# Designing a minibinder for mannitol-1-phosphate 5-dehydrogenase

The target is mannitol-1-phosphate 5-dehydrogenase from Enterobacteriaceae, possibly one domain of it: MKALHFGAGNIGRGFIGKLLADAGIQLTFADVNQVVLDALNARHSYQVHVVGETEQVDTVSGVNAVSSIGDDVVDLIAQVDLVTTAVGPVVLERIAPAIAKGLVKRKEQGNESPLNIIACENMVRGTTQLKGHVMNALPEDAKAWVEEHVGLSIPPLTASCRLRLLQPTIRWK

The starting binder has 65 residues: QHIDFDSYIFRVPKLSDNDYDYDDDDYEYVDDDDGDDNYVTVKLKPNYIRRVYYLIMSVIRLMKQ

The two are predicted to dock like this:
Amino acid sequence: MKALHFGAGNIGRGFIGKLLADAGIQLTFADVNQVVLDALNARHSYQVHVVGETEQVDTVSGVNAVSSIGDDVVDLIAQVDLVTTAVGPVVLERIAPAIAKGLVKRKEQGNESPLNIIACENMVRGTTQLKGHVMNALPEDAKAWVEEHVGLSIPPLTASCRLRLLQPTIRWK
Amino acid sequence: QHIDFDSYIFRVPKLSDNDYDYDDDDYEYVDDDDGDDNYVTVKLKPNYIRRVYYLIMSVIRLMKQ
Repeated sequence: MKALHFGAGNIGRGFIGKLLADAGIQLTFADVNQVVLDALNARHSYQVHVVGETEQVDTVSGVNAVSSIGDDVVDLIAQVDLVTTAVGPVVLERIAPAIAKGLVKRKEQGNESPLNIIACENMVRGTTQLKGHVMNALPEDAKAWVEEHVGLSIPPLTASCRLRLLQPTIRWK
Repeated sequence: QHIDFDSYIFRVPKLSDNDYDYDDDDYEYVDDDDGDDNYVTVKLKPNYIRRVYYLIMSVIRLMKQ
């Protein structure tokens, strides 16, 4: 199982990346900061120090990073099982064209495997807002295919029917 | 899983001078143990931890079925 995570900042590495890696998911980060990309790609690992009564050091391994700008994220979106984001409201709109291109490539390659896209953002219905941006960037002839094969809303149209069943227990606010 | 829903405080190496997250009410940078300029300490707020953890883990469980 493979994931692409947009946002290789402190939250992306220290929380979301650790969750995904602990679940046994092969993780690629996407970011615009080339210094961050180079650092991640130099060792393919990073440490997270979990602060508590004693400091525990966890190592997230087997990771790589690509630019959010360019063909690598487009190629990855055509192949991965999960896309997550922690980039903030401004950047969320800016990554949508790359996601749309990747979804078109996924369709053109005939990859009908379900893809889930989750915005891990502090926004009212962040995944729904991301869906709006992605749909606006899609060519008209790809929209129906994307709605069939991609879970982009909460509740999602395909895989997130089960997520809807869980929402009453997820509501921590 | 090592996630405490009441509190998650972590440190990660600073990878660049501009390596910080966007401004958000769901987390804060912690000032009280910073003696090392090569690390960033972050405290996630409980509502963010619960929402994101449950959402991610619920989707992962569905994908593994």

The binder's first strand pairs with target H49 and V51. A loop rich in aspartate lies by target N10, I11, R13 and N122, and the binder's helix crosses target F15, L19, I118 and C120.

All structures here are computed, so every effect on binding is a prediction, not a measurement. Each variant is made from the baseline, the best design so far, and compared with it.

## The helix and the first strand

Problem: Helix residue L55 packs against target I118 and I154. What does L to R at position 55 do?

Solution: The variant is predicted to bind more tightly and becomes the baseline. R55 keeps both contacts, plausibly because arginine's long stem can pack while its charged tip reaches water. The contacts alone do not explain the gain.

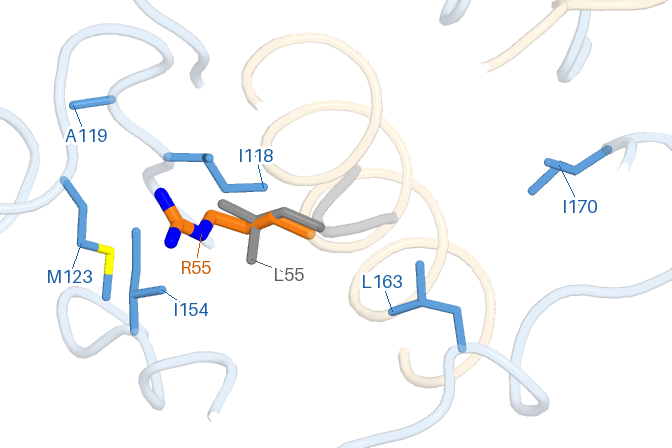
L to R at position 55 near target I118 and I154, with the old side chain gray, the new one orange and target residues blue. Each close-up shows one of several predicted models, with close polar atoms joined by dashes; the discussion ignores those that don't recur across predictions.

Problem: Strand residue Y8 hydrogen-bonds to the target G14 backbone and packs on target F15 and V50. Loop residue Y20 grazes target N10, and helix residue Y54 meets target L163 and L166. What follows from Y to F at position 8, Y to W at 20 and Y to D at 54?

Solution: The set is predicted to be neutral and is dropped. F8 loses the hydrogen bond but keeps its packing and adds target K18. W20 has no steady partner, and D54 meets target L157. Losses and gains may cancel.

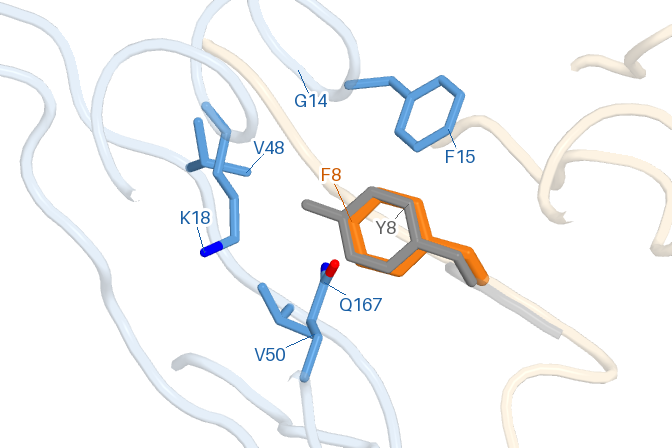
Y to F at position 8 near target G14, F15, K18 and V50.

## The acidic loop and the flanking contacts

Problem: Loop residue Y22 rests on target A86, V87, G88 and E121, while strand residues Y39 and V40 touch target H49 and N10, respectively. How do Y to W at position 22, Y to D at 39 and V to H at 40 fare?

Solution: Predicted affinity decreases sharply, so the baseline stays. The binder sits differently: W22 only brushes target I154, D39 has no steady contact, and H40 hardly reaches target N10. Extra bulk or lost packing could be responsible, but no substitution is isolated.

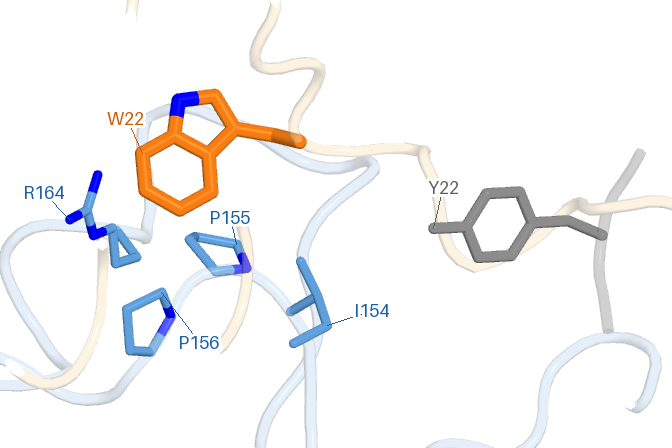
Y to W at position 22, with the binders superimposed, near target I154, P155 and P156.

Problem: Loop residue D26 grazes target N122. In the helix, R61 packs on target L166, and K64 touches target M1 and hydrogen-bonds to the target A23 backbone. What about D to N at position 26, R to F at 61 and K to E at 64?

Solution: Predicted affinity hardly moves, and the baseline stands. N26 brushes target E121, F61 has no steady partner, and E64 barely reaches target M1. The contacts at the helix's end seem dispensable.

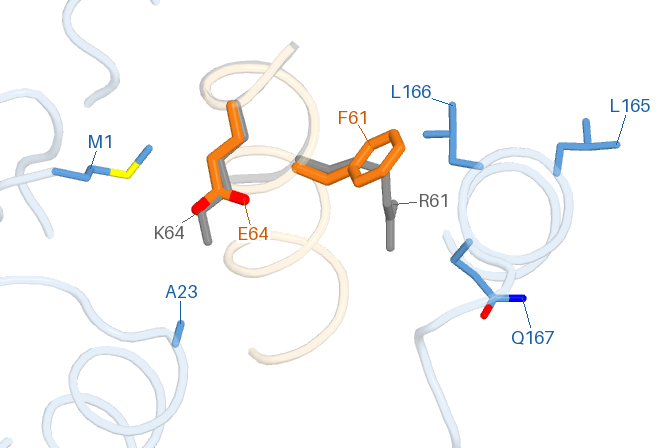
R to F at position 61 and K to E at 64 near target M1, A23 and L166.

Problem: Y27, in the second strand, packs on target I11. What does Y to F at position 27 do?

Solution: It is predicted to be neutral and is not kept. F27 still meets target I11, which binder F10 now touches too. The ring appears sufficient without its hydroxyl.

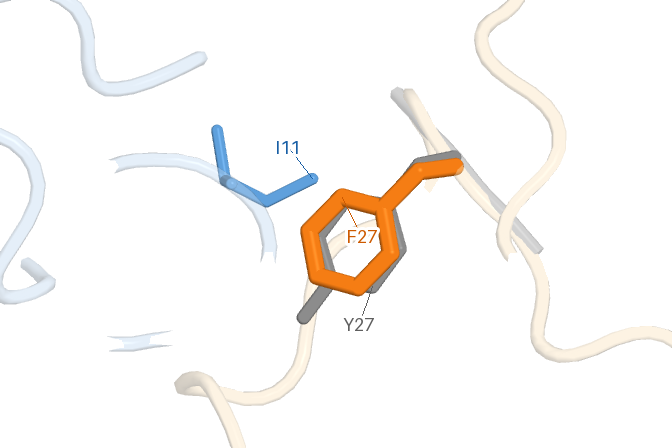
Y to F at position 27 beside target I11.

Problem: Helix residue Y48 packs on target I11 and F15 and hydrogen-bonds to the target C120 backbone. I49 touches target F15, and K64 meets target M1 and A23. What comes of Y to D at position 48, I to V at 49 and K to R at 64?

Solution: The variant is predicted to bind about as well and is set aside. The pose shifts, and D48 hydrogen-bonds to target N122, perhaps offsetting the lost ring. V49 retains target F15, and R64 keeps the bond to target A23.

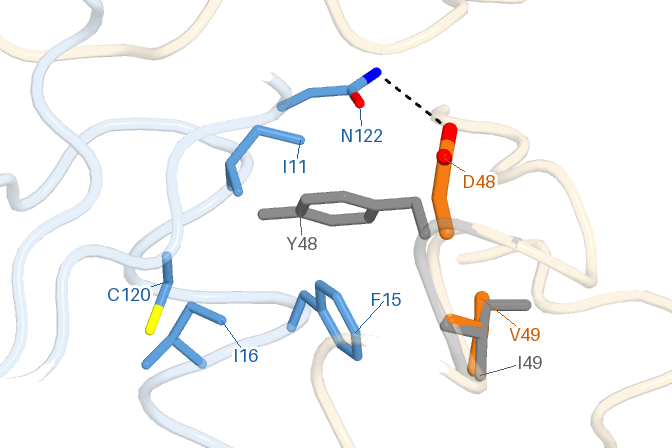
Y to D at position 48 and I to V at 49 near target I11, F15, C120 and N122.

Problem: Loop residue D24 barely reaches target N122. What is the effect of D to S at position 24?

Solution: Predicted affinity increases, and S24 joins the baseline. It has no steady contact itself, but binder Y48 now packs on target N122 and binder R55 hydrogen-bonds to the target A119 backbone. Removing a charge from this acidic loop may ease repulsion and let other residues settle.

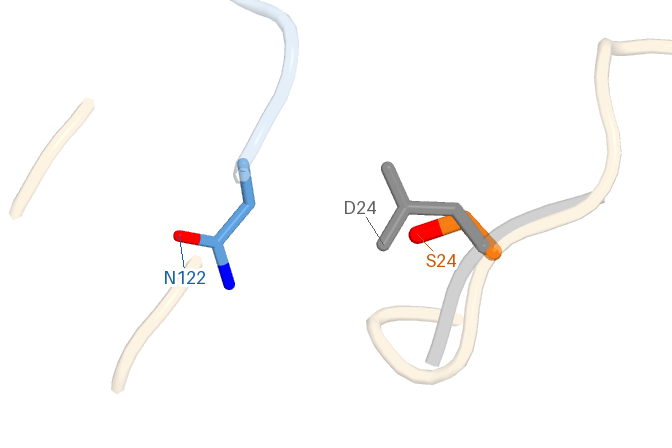
D to S at position 24 near target N122.

Problem: F5 and S7, in the N-terminal loop, have no steady target contacts, while Y27 packs on target I11. How do F to L at position 5, S to E at 7 and Y to F at 27 fare?

Solution: The variant is predicted to bind better, and all three enter the baseline. L5 and E7 have no steady partners, and F27 keeps target I11. Binder I3 gains target F15 and binder F10 gains target I11, while R55 loses its backbone bond. F27 alone was predicted to be neutral earlier, so an indirect effect of L5 or E7 is plausible but unproven.

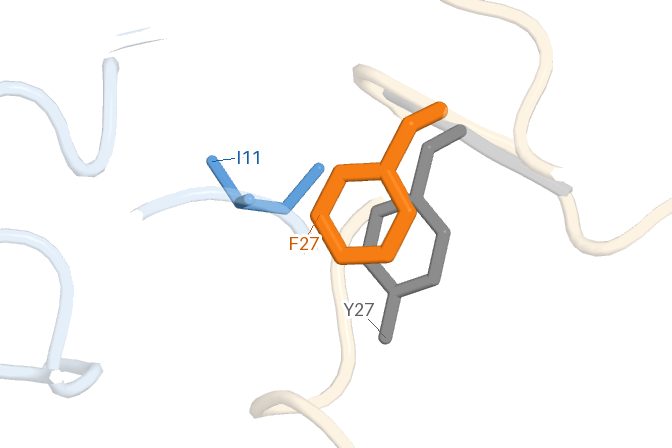
Y to F at position 27 next to target I11.

Problem: In this baseline, D26 packs against target N122 and hydrogen-bonds to it. What does D to L at position 26 do?

Solution: The variant is predicted to bind more weakly and is discarded. L26 only grazes target E121 and N122, and its side chain cannot hydrogen-bond. Since asparagine was tolerated in an earlier combination, polarity may matter more than charge here.

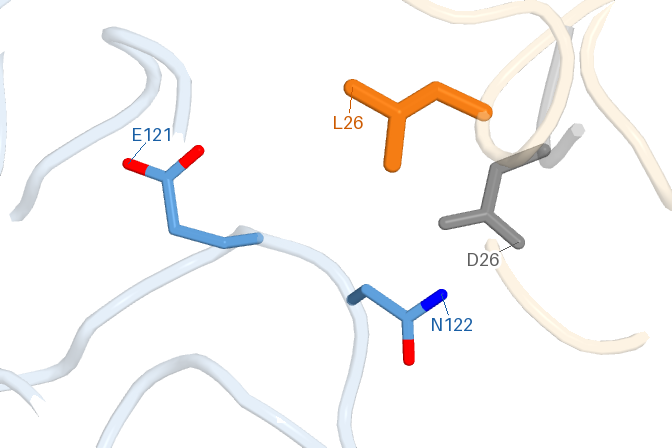
D to L at position 26 near target E121 and N122.

Problem: Loop residue N18 lightly touches target N33. What follows from N to Y at position 18?

Solution: Predicted affinity is essentially unchanged, as is the baseline. Y18 touches target N33 just as lightly, so the ring apparently finds little to pack against.

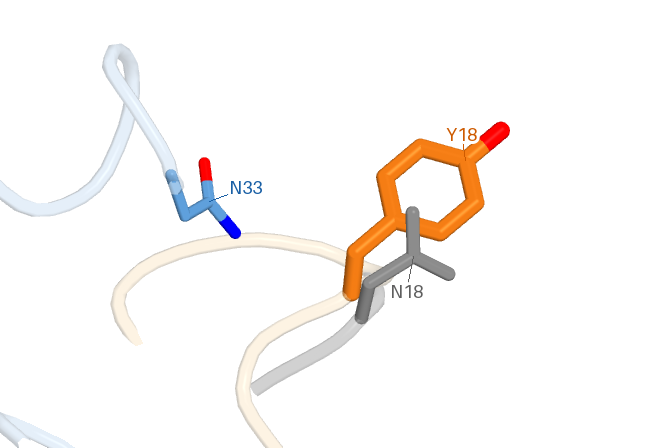
N to Y at position 18 near target N33.

## The helix face

Problem: Y48 now packs on target F15 and N122 and hydrogen-bonds to the target C120 backbone. What about Y to F at position 48?

Solution: The substitution is predicted to be neutral and is not adopted. F48 packs on target I11 and F15 without the hydrogen bond. As with aspartate here, other contacts may compensate.

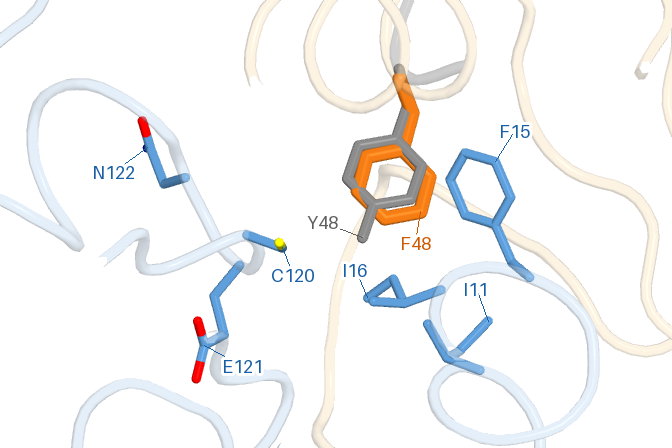
Y to F at position 48 near target I11, F15, C120 and N122.

Problem: Helix residue L62 grazes target R164. What does L to Y at position 62 do?

Solution: The variant is predicted to bind much like the baseline, which stays. Y62 makes no steady contact, suggesting a peripheral position.

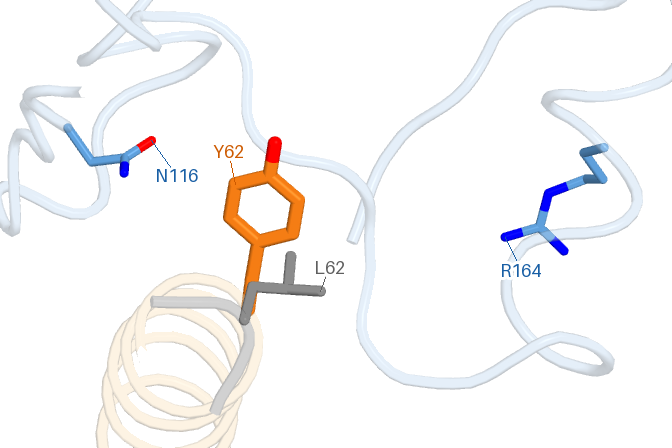
L to Y at position 62 near target N116 and R164.

## The first strand and its surroundings

Problem: Strand residue F10 packs on target N10, I11, G14 and V48, and V12 on target N10 and V48. Y48 meets target F15, C120 and N122. What comes of F to E at position 10, V to T at 12 and Y to P at 48?

Solution: The set is predicted to be strongly deleterious and is rejected. The model cannot place the binder reliably. Polar groups in a packed patch and proline near the helix's start are both plausible causes.

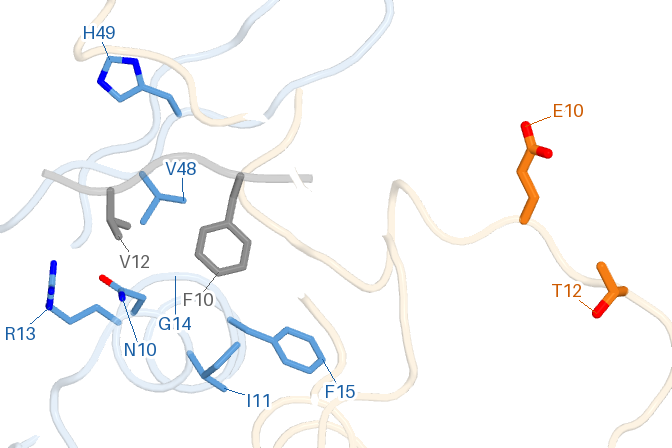
F to E at position 10 and V to T at 12, superimposed on the baseline, near target N10, I11, G14 and V48.

Problem: H2, near the N-terminus, has no steady partner, F10 lies against target N10, I11, G14 and V48, and R55 packs on target I118. How do H to D at position 2, F to A at 10 and R to L at 55 fare?

Solution: The variant is predicted to bind far worse and is dropped. No dependable binding position emerges. Alanine probably leaves a gap where the ring was, but the variant also undoes the earlier gain at 55, so the effects cannot be separated.

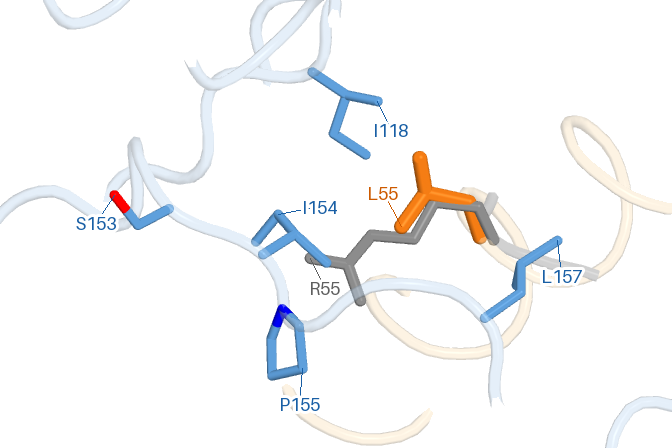
R to L at position 55 near target I118 and I154.

Problem: V12 rests on target N10 and V48. What does V to A at position 12 do?

Solution: Predicted affinity decreases, and valine stays. A12 only brushes target N10 and Q47. Binder P13 loses its backbone hydrogen bond to target R13, and binder F10 and V40 lose packing, although binder Y29 gains a bond to target N10. Valine's branched side chain likely braces this region.

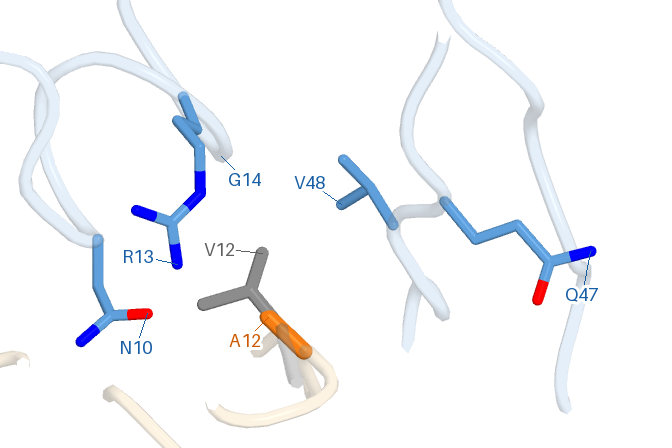
V to A at position 12 near target N10, R13, Q47 and V48.

Problem: F10 contacts target N10, I11, G14 and V48. Loop residue S16 hydrogen-bonds to target N33 and touches target V35, while N18 grazes target N33. What about F to L at position 10, S to E at 16 and N to D at 18?

Solution: The variant is predicted to bind worse and is not kept. L10 retains only target G14, E16 preserves serine's contacts, and D18 has no steady partner. Binder D19 loses its backbone bond to target N10. The missing ring is a likely cause, though added negative charge could contribute.

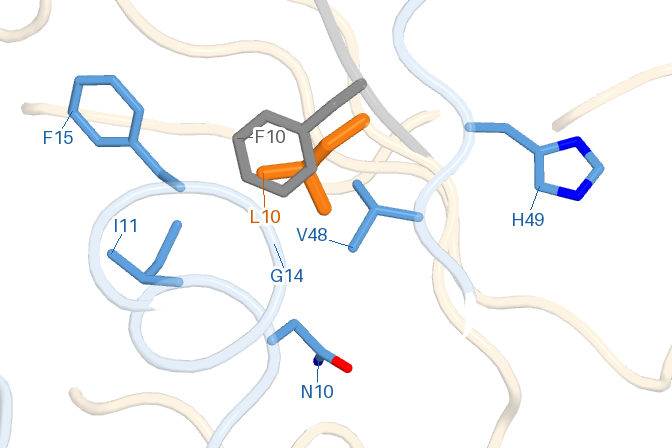
F to L at position 10 near target N10, I11, G14 and V48.

## Contacts across helix and strands

Problem: Helix residue V52 packs on target F15 and C120. What is the effect of V to M at position 52?

Solution: It is predicted to be neutral, so the baseline holds. M52 keeps both partners, suggesting room for a longer, flexible hydrophobic side chain.

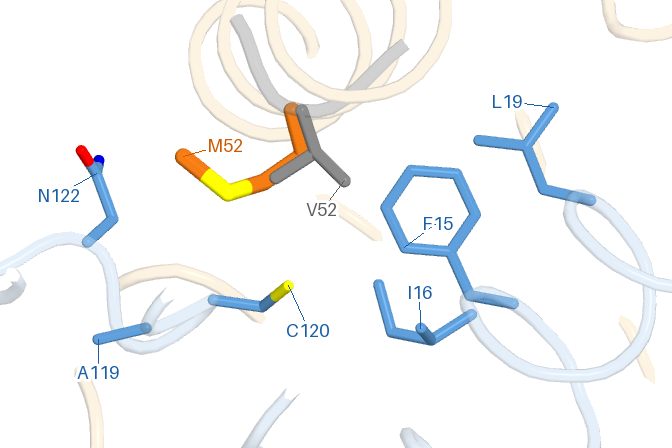
V to M at position 52 near target F15 and C120.

Problem: Strand residue R11 pairs backbone to backbone with target H49, packs on target V51 and forms a salt bridge with target E55. What does R to K at position 11 do?

Solution: Predicted affinity stays level, and arginine remains. K11 preserves these interactions and also packs on target H49. Either long, positive side chain seems to serve.

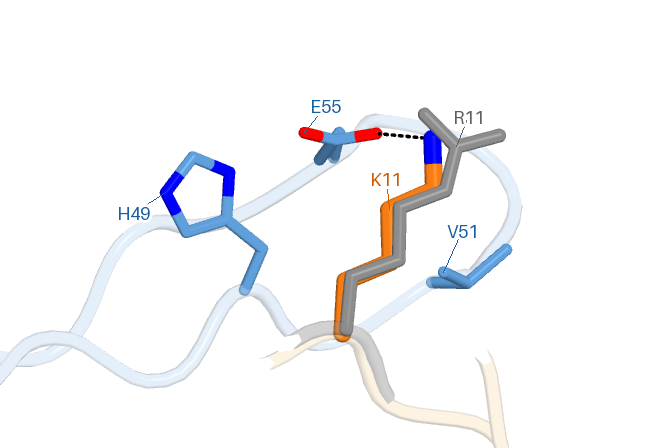
R to K at position 11 near target H49, V51 and E55.

Problem: F27 packs on target I11, V40 on target N10, and K64 on target M1. What follows from F to Y at position 27, V to Y at 40 and K to L at 64?

Solution: The variant is predicted to bind more weakly and is discarded. Each new residue keeps its partner, but binder D19 loses its backbone bond to target N10, which binder V42 now touches. Earlier changes at 27 and 64 were tolerated, so crowding by Y40 is a reasonable but untested explanation.

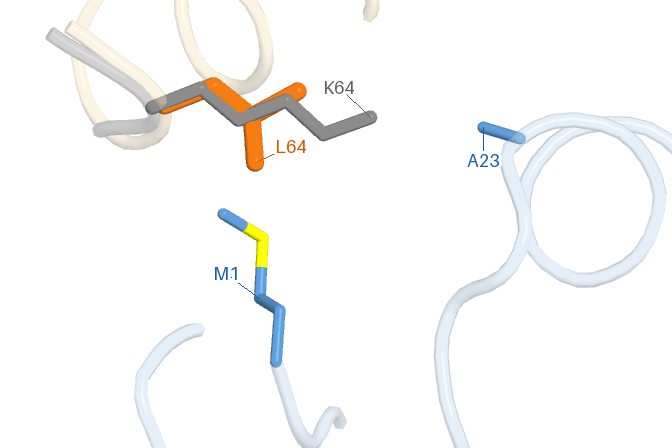
K to L at position 64 near target M1 and A23.

## The whole interface

The best design carries L5, E7, S24, F27 and R55 and is predicted to bind far better than the start, with a confidently modeled interface: QHIDLDEYIFRVPKLSDNDYDYDSDDFEYVDDDDGDDNYVTVKLKPNYIRRVYYRIMSVIRLMKQ

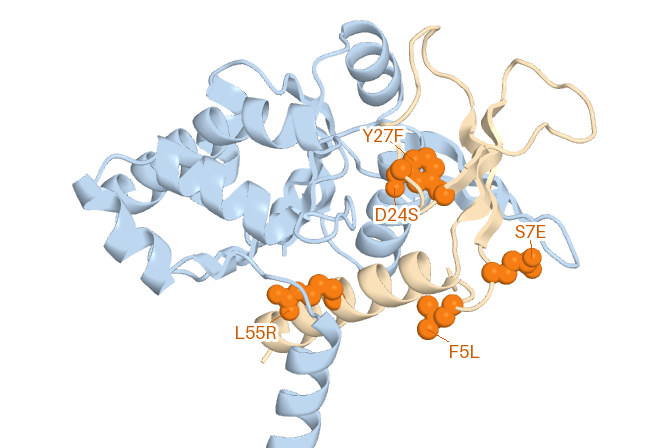
The final complex, with the target pale blue, the binder pale orange and the substituted side chains as orange spheres.

The predictions favor a binder strand paired with target H49 and V51, with valine at position 12 and probably an aromatic ring at 10 against target N10 and V48. Arginine or lysine at 11 suits target E55. In the loop, they favor serine over aspartate at 24 and a polar residue at 26 facing target N122. Binder D19, D21 and Y22 also line the site, though none was varied alone.

Along the helix, the models accept valine or methionine at 52 against target F15 and C120, and prefer arginine to leucine at 55 beside target I118. Tyrosine and phenylalanine perform alike at 27 and 48.

The predictions argue against shrinking V12 or putting leucine at 26. On the weaker evidence of combined substitutions, they also discourage removing the ring of F10, enlarging Y22 or V40, stripping the ring from Y39, and placing proline at 48.